# Reading an antibody interface on a Bacillota RNA-binding protein

The target is an RNA-binding protein from Bacillota, or possibly one domain of it. The site spans a helix, neighbouring strands and loops, and the C-terminal tail. The binder is an antibody Fv.

Target sequence: MIRPGSIVRPTAGQDQDRYFVVQSVEGCWVQLSDGRKRKLEHPKRKKLCHIQETGAVLEAAVTTNKQLRKALNSLGFVRTR

Starting design: VH: QVQLVQSGAEVKKPGSSVKVSCKASGGSLNKFIISWVRQAPGQGLEWMGWILSLVSLVNYAQKFQGRVIITADESSNTAYMELNSLKSEDTAVYYCAKRDIEYDDDFVYPSEDDKIIWGQGTMVTVSS VL: DIVLTQTPLSLPVSLGDQASISCRSSQSLLNSDGNTYFHWYLQKPGQSPKLLIYKVSNRFSGVPDRFSGSGSGTDFTLKISRVEAEDLGVYFCSQIGPEFRITFGAGTKLELK

The prefixes H: and L: mark the antibody's heavy and light chains, and target residues have no prefix. Numbering is sequential along each chain. All structures here are computed, and each effect on binding is a judgment drawn from a model's rating of the predicted interface, not a measurement.

At the start, CDR-H2 pairs its backbone with the target's around V57, CDR-H3 lies against the helix, and CDR-L1 and CDR-L3 meet the tail.

## Design 1

Q: What do H:D104N and L:P98E do to the starting design?

A: Predicted binding is stronger, and this becomes the running best. L:P98 rests against T80, whereas the glutamate forms a salt bridge with R9. H:N104 keeps the aspartate's backbone hydrogen bond to K70. The new charge pair plausibly outweighs a lost backbone bond between L:E99 and L75, though neither mutation is tested alone.

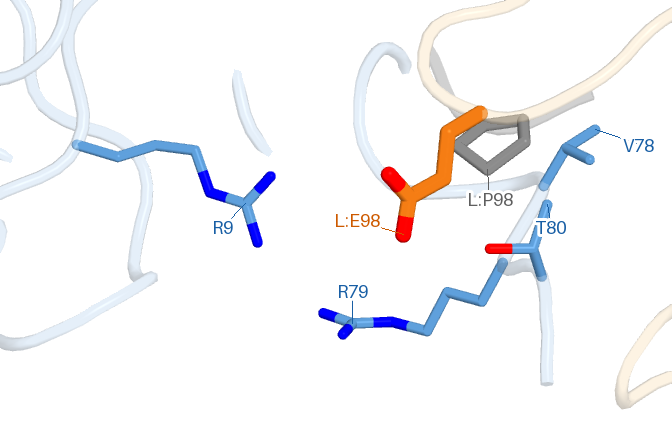
L:P98E near R9 and T80, with the old side chain gray, the new one orange and target residues blue. Each close-up shows one of several predicted models, with close polar atoms joined by dashes; the description keeps to bonds found in a majority of the models.

## Design 2

Q: How does the running best respond to H:S111P and L:F100R?

A: With a predicted gain, so both are carried forward. L:F100 leans on F77 and V78, while the arginine hydrogen-bonds to the backbone of S74 and L75. Helix ends expose carbonyl oxygens, which may suit a positively charged donor. Neither residue at H:111 makes steady target contact.

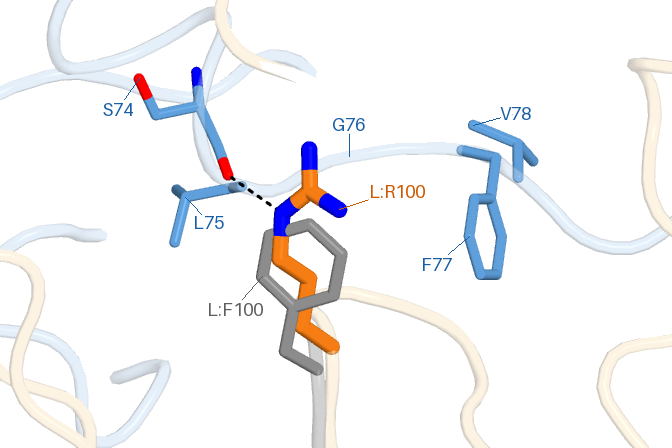
L:F100R beside target residues S74 through V78.

## Design 3

Q: What happens with H:L57F, H:D106Y, L:L29Q and L:Y37S?

A: Predicted binding is far weaker. The complex cannot be modelled reliably, so the new contacts are unknown. In the running best, H:L57 nestles against L58 and L75, L:Y37 meets F77, the H:D106 backbone bonds to N73, and L:L29 grazes R79. Disturbing the hydrophobic contacts is one possible cause.

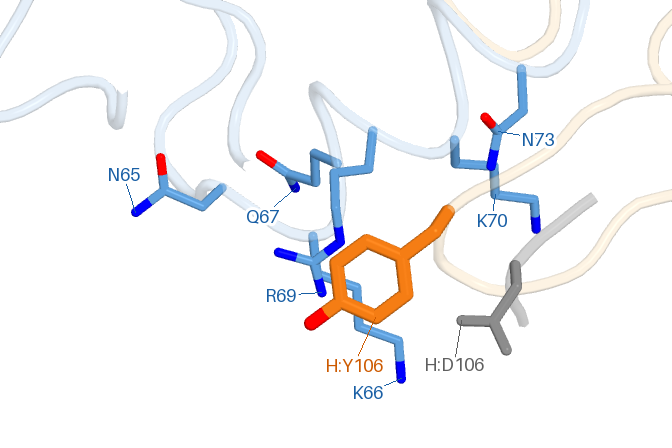
H:D106Y laid onto the earlier design's pose, near R69, K70 and N73.

## Design 4

Q: What about H:V55T, H:D106N, L:D33S and L:Y37S?

A: The predicted loss is large, again with no trustworthy pose. The mutations replace H:V55, which sits against K70 and A71, H:D106 beside N73, and two neighbours of F77. Designs 3 and 4 share L:Y37S, suggesting, without isolating it, that F77 needs this aromatic partner.

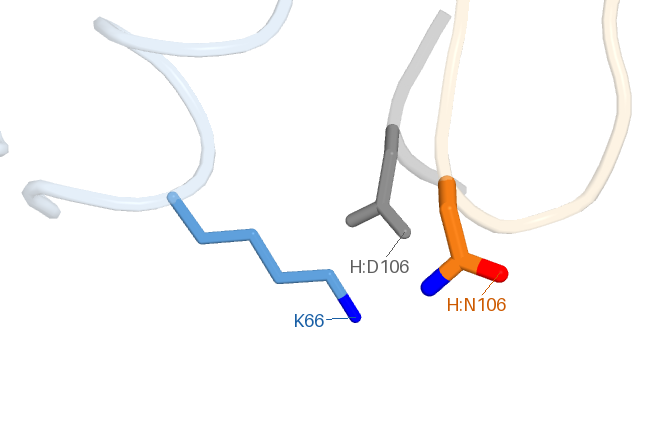
H:D106N laid onto the earlier design's pose, with K66.

## Design 5

Q: How do H:F107L and L:R101Y fare?

A: The pair is predicted to be deleterious. H:F107 lies against N73, which the smaller leucine only brushes. L:R101 hydrogen-bonds to the T54 backbone, while tyrosine finds no lasting contact. Either loss could matter.

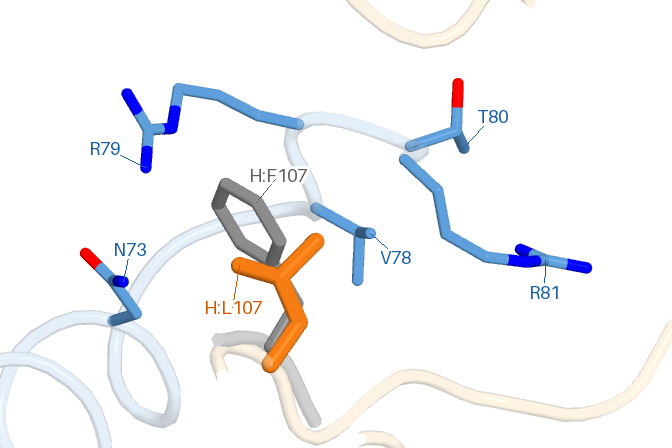
H:F107L near N73, V78 and R79.

## Design 6

Q: What follows from H:L52K and L:R100D?

A: A predicted loss. The lysine gains a hydrogen bond to the backbone of S74, a residue the leucine hardly reaches. But L:D100 gives up arginine's bonds to S74 and L75, and a short, negative side chain probably suits those carbonyls poorly.

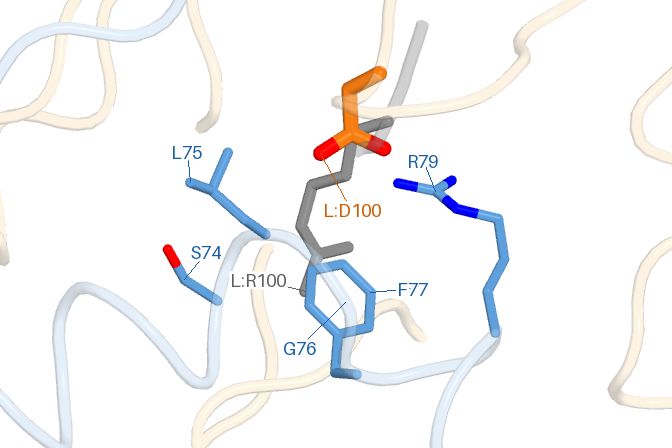
L:R100D with S74, L75, G76 and F77.

## Design 7

Q: What is the effect of H:V58F with L:G97L?

A: Predicted binding is much weaker. H:F58 keeps valine's contacts with V57 and E59, while L:L97 loses glycine's faint touch on F77 and R79. Nearby, CDR-H2 loses contacts with L75, A60 and A56, so the added bulk may shift how the antibody sits.

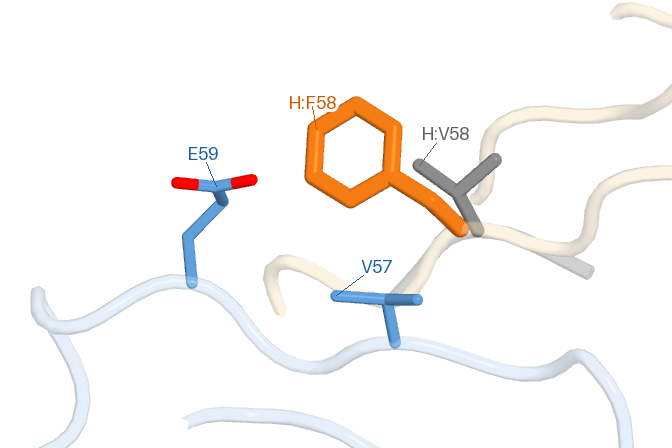
H:V58F beside V57 and E59.

## Design 8

Q: Where do H:D105H and L:G97S lead?

A: To weaker predicted binding. H:D105 forms a salt bridge with K66, which a mostly uncharged histidine does not replace. L:S97 has no steady target contact, and the hydrogen bond from L:E99 to Y19 also disappears.

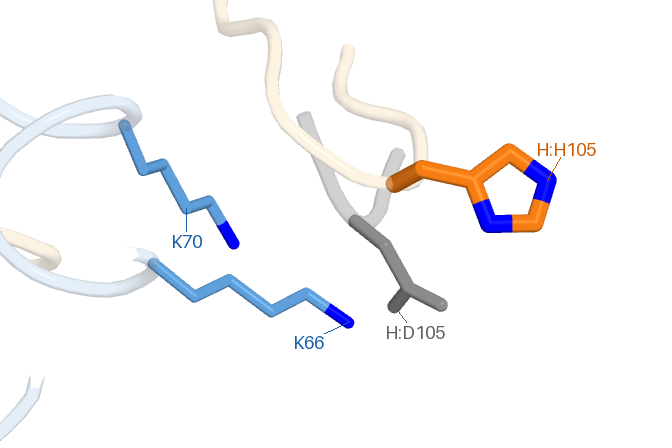
H:D105H near K66 and K70.

## Design 9

Q: How does the design fare with L:G97T and L:R101E?

A: Together they are predicted to be deleterious. Neither new residue holds on to the target. As in design 5, replacing L:R101 removes a hydrogen bond to the T54 backbone, one that glutamate's carboxylate cannot donate.

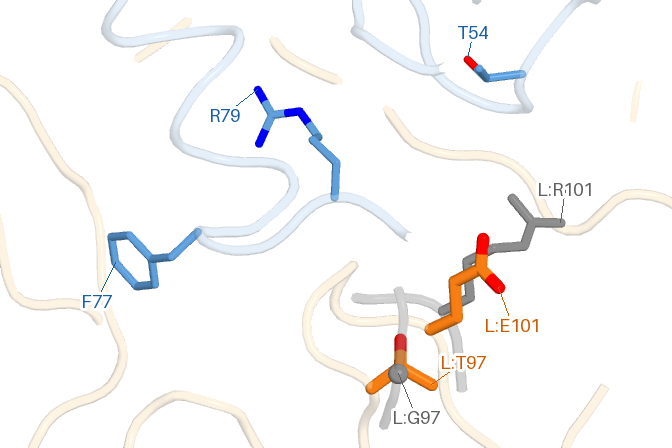
L:R101E and L:G97T with T54, F77 and R79.

## Design 10

Q: What comes of H:D106Y and L:E99I?

A: They are predicted to be roughly neutral, so design 2 remains the running best. H:Y106 keeps the bond to N73, which uses the antibody's backbone. L:I99 gives up glutamate's polar bonds to R9, Y19 and L75 but fits against Y19, T54 and L75. L:E98 picks up a hydrogen bond to Y19, perhaps compensating.

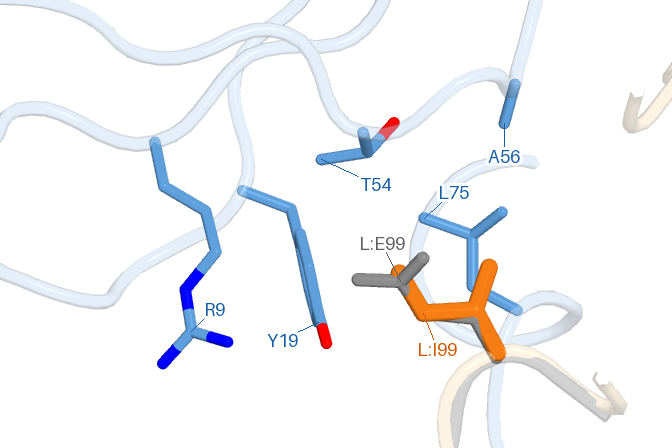
L:E99I among R9, Y19, T54 and L75.

## Design 11

Q: What do H:I33M, H:N104Y, H:I116T and L:E99G do together?

A: They bring a predicted gain and make the new running best. L:G99 sheds glutamate's salt bridge to R9 but bonds to Y19 and L75 through its backbone. H:Y104 loses the bond to K70, and H:33 and H:116 have no steady target contact before or after.

Elsewhere, H:Y103 gains a hydrogen bond to S74 and H:D106 a salt bridge to R69. CDR-H3 may be settling better on the helix, though no single mutation can take the credit.

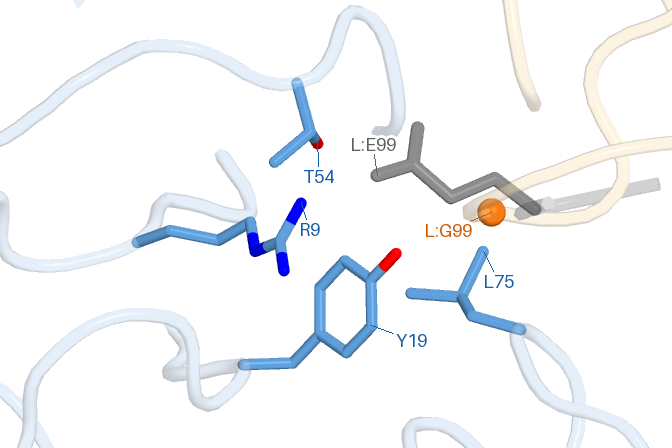
L:E99G among R9, Y19, T54 and L75.

## Design 12

Q: How do L:G99S and L:R100F affect the new running best?

A: Predicted binding is weaker. The serine still bonds to Y19 and L75. Phenylalanine stays against F77 but loses arginine's hydrogen bonds to the backbone of S74, L75 and G76. Alongside designs 2 and 6, this suggests a preference for arginine here.

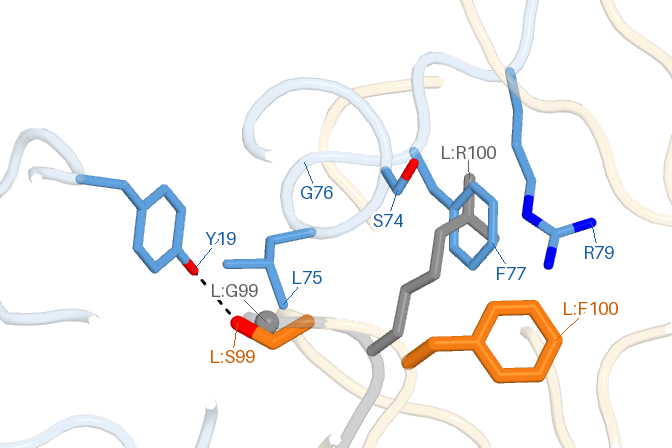
L:R100F and L:G99S near Y19 and S74 through F77.

## Design 13

Q: What happens with H:N59L and H:Y103V?

A: The result is a predicted loss. Leucine preserves asparagine's contact with A56 and adds G55. Valine, short and lacking a hydroxyl, loses tyrosine's hydrogen bond to S74 and scarcely reaches K70, which may loosen the hold on the helix.

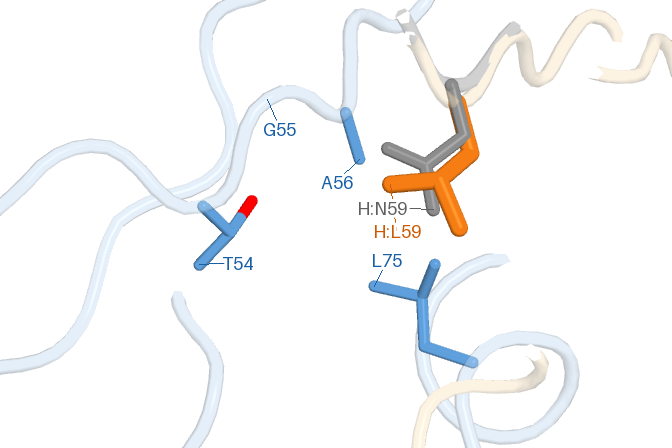
H:N59L beside T54, G55 and A56.

## Design 14

Q: And H:V55F with L:G97D?

A: This pair is predicted to be strongly deleterious. Local contacts hardly explain it: H:F55 still meets K70 and A71, and L:D97 still skims F77. The cost may be indirect, as CDR-H3 loses its salt bridges to K66 and R69 and its hydrogen bond to S74.

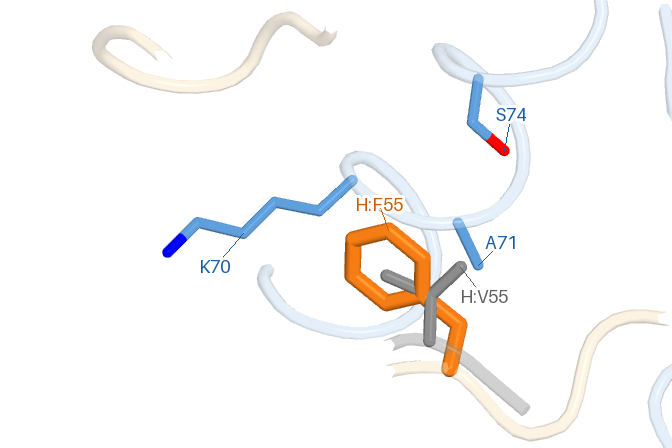
H:V55F near K70, A71 and S74.

## Design 15

Q: What do H:D105A and L:G97Y change?

A: Predicted binding becomes far weaker. Alanine cannot keep aspartate's salt bridge to K66, and H:Y103 lets go of K70 and S74. L:Y97 makes no steady target contact despite its size, so glycine's value may lie in the loop shape it allows.

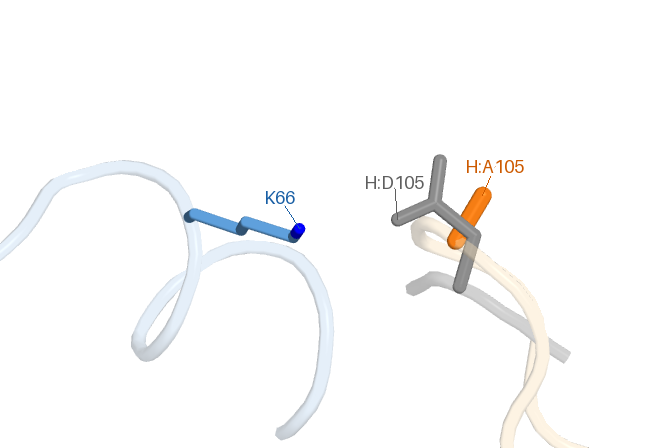
H:D105A with K66.

## Design 16

Q: How do H:V58T and L:G99E fare?

A: They give a large predicted loss. Threonine adds hydrogen bonds to V57 and E59, and glutamate restores its salt bridge to R9, while L:E98 loses its bond to Y19. These contacts do not explain so large a drop.

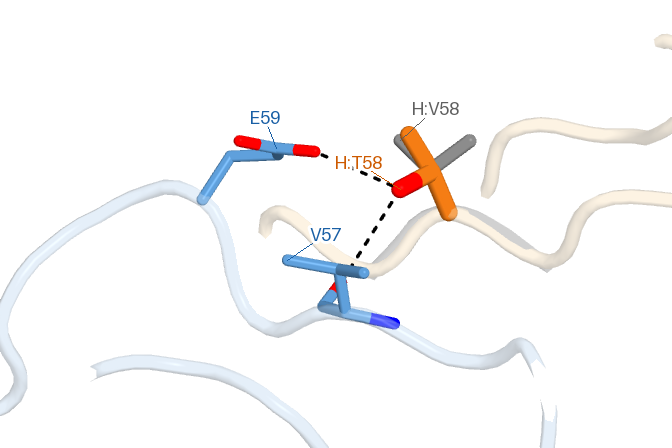
H:V58T beside V57 and E59.

## Design 17

Q: What if H:V58T is paired with L:G99N?

A: Predicted binding is again much weaker. Threonine makes the same extra bonds, but asparagine loses glycine's backbone bonds to Y19 and L75, and H:D105 loses its salt bridge to K66. The shared H:V58T is a suspect, although both designs also remove L:G99.

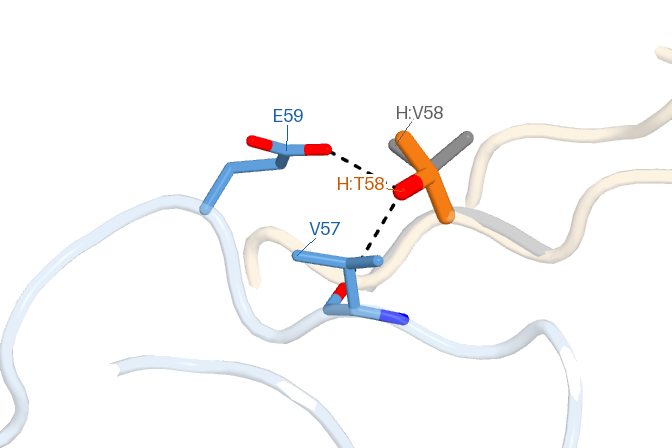
H:V58T with target residues V57 and E59.

## Design 18

Q: What results from H:N59D and H:F107L?

A: A large predicted loss. The aspartate adds a hydrogen bond to the A56 backbone, but leucine loses phenylalanine's contact with V78. CDR-L3 also drops bonds to Y19 and G76, so the disturbance seems to spread across the site.

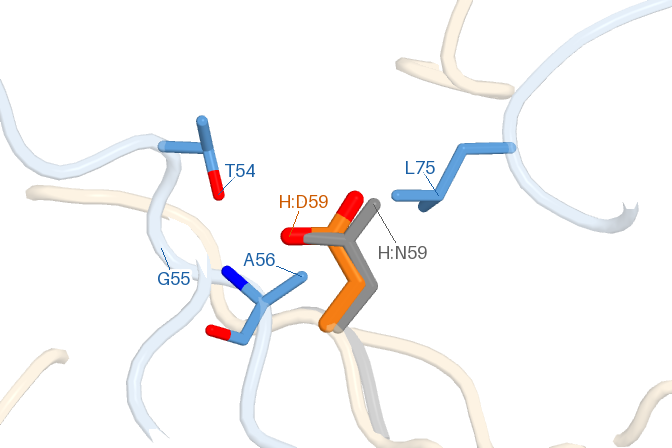
H:N59D beside T54, G55 and A56.

## What this target wants

The overall best is design 11, whose predicted binding is far stronger than the start's and whose interface is modelled with confidence. It carries H:I33M, H:D104Y, H:S111P, H:I116T, L:P98E, L:E99G and L:F100R.

Final design: VH: QVQLVQSGAEVKKPGSSVKVSCKASGGSLNKFMISWVRQAPGQGLEWMGWILSLVSLVNYAQKFQGRVIITADESSNTAYMELNSLKSEDTAVYYCAKRDIEYYDDFVYPPEDDKTIWGQGTMVTVSS VL: DIVLTQTPLSLPVSLGDQASISCRSSQSLLNSDGNTYFHWYLQKPGQSPKLLIYKVSNRFSGVPDRFSGSGSGTDFTLKISRVEAEDLGVYFCSQIGEGRRITFGAGTKLELK

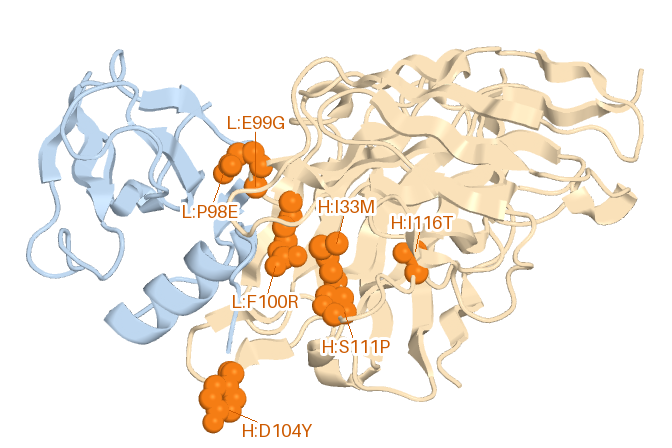
The final complex, with the target pale blue, the binder pale orange and side chains that differ from the start as orange spheres.

Because mutations always come in groups, each preference is an inference. Along the helix, the predictions favor an acid at H:105 facing K66 and tyrosine at H:103 reaching K70 and S74. H:D106 pairs with R69, though tyrosine is tolerated before that bridge forms.

In CDR-L3, they favor glutamate at L:98 for R9, glycine at L:97 and L:99, and arginines at L:100 and L:101 to bond with the target's backbone.

They also favor keeping the backbone pairing along G55 to E59, with valines at H:55 and H:58, asparagine at H:59, and hydrophobic H:W50 and H:L57 against L75. On the tail, aromatic L:Y37 and H:F107 cover F77 and V78.

The predictions argue against enlarging L:G97, shrinking those aromatics, or reversing either arginine's charge. Extra hydrogen bonds are no guarantee either: designs that add them at H:58 or H:59 are predicted to bind much more weakly.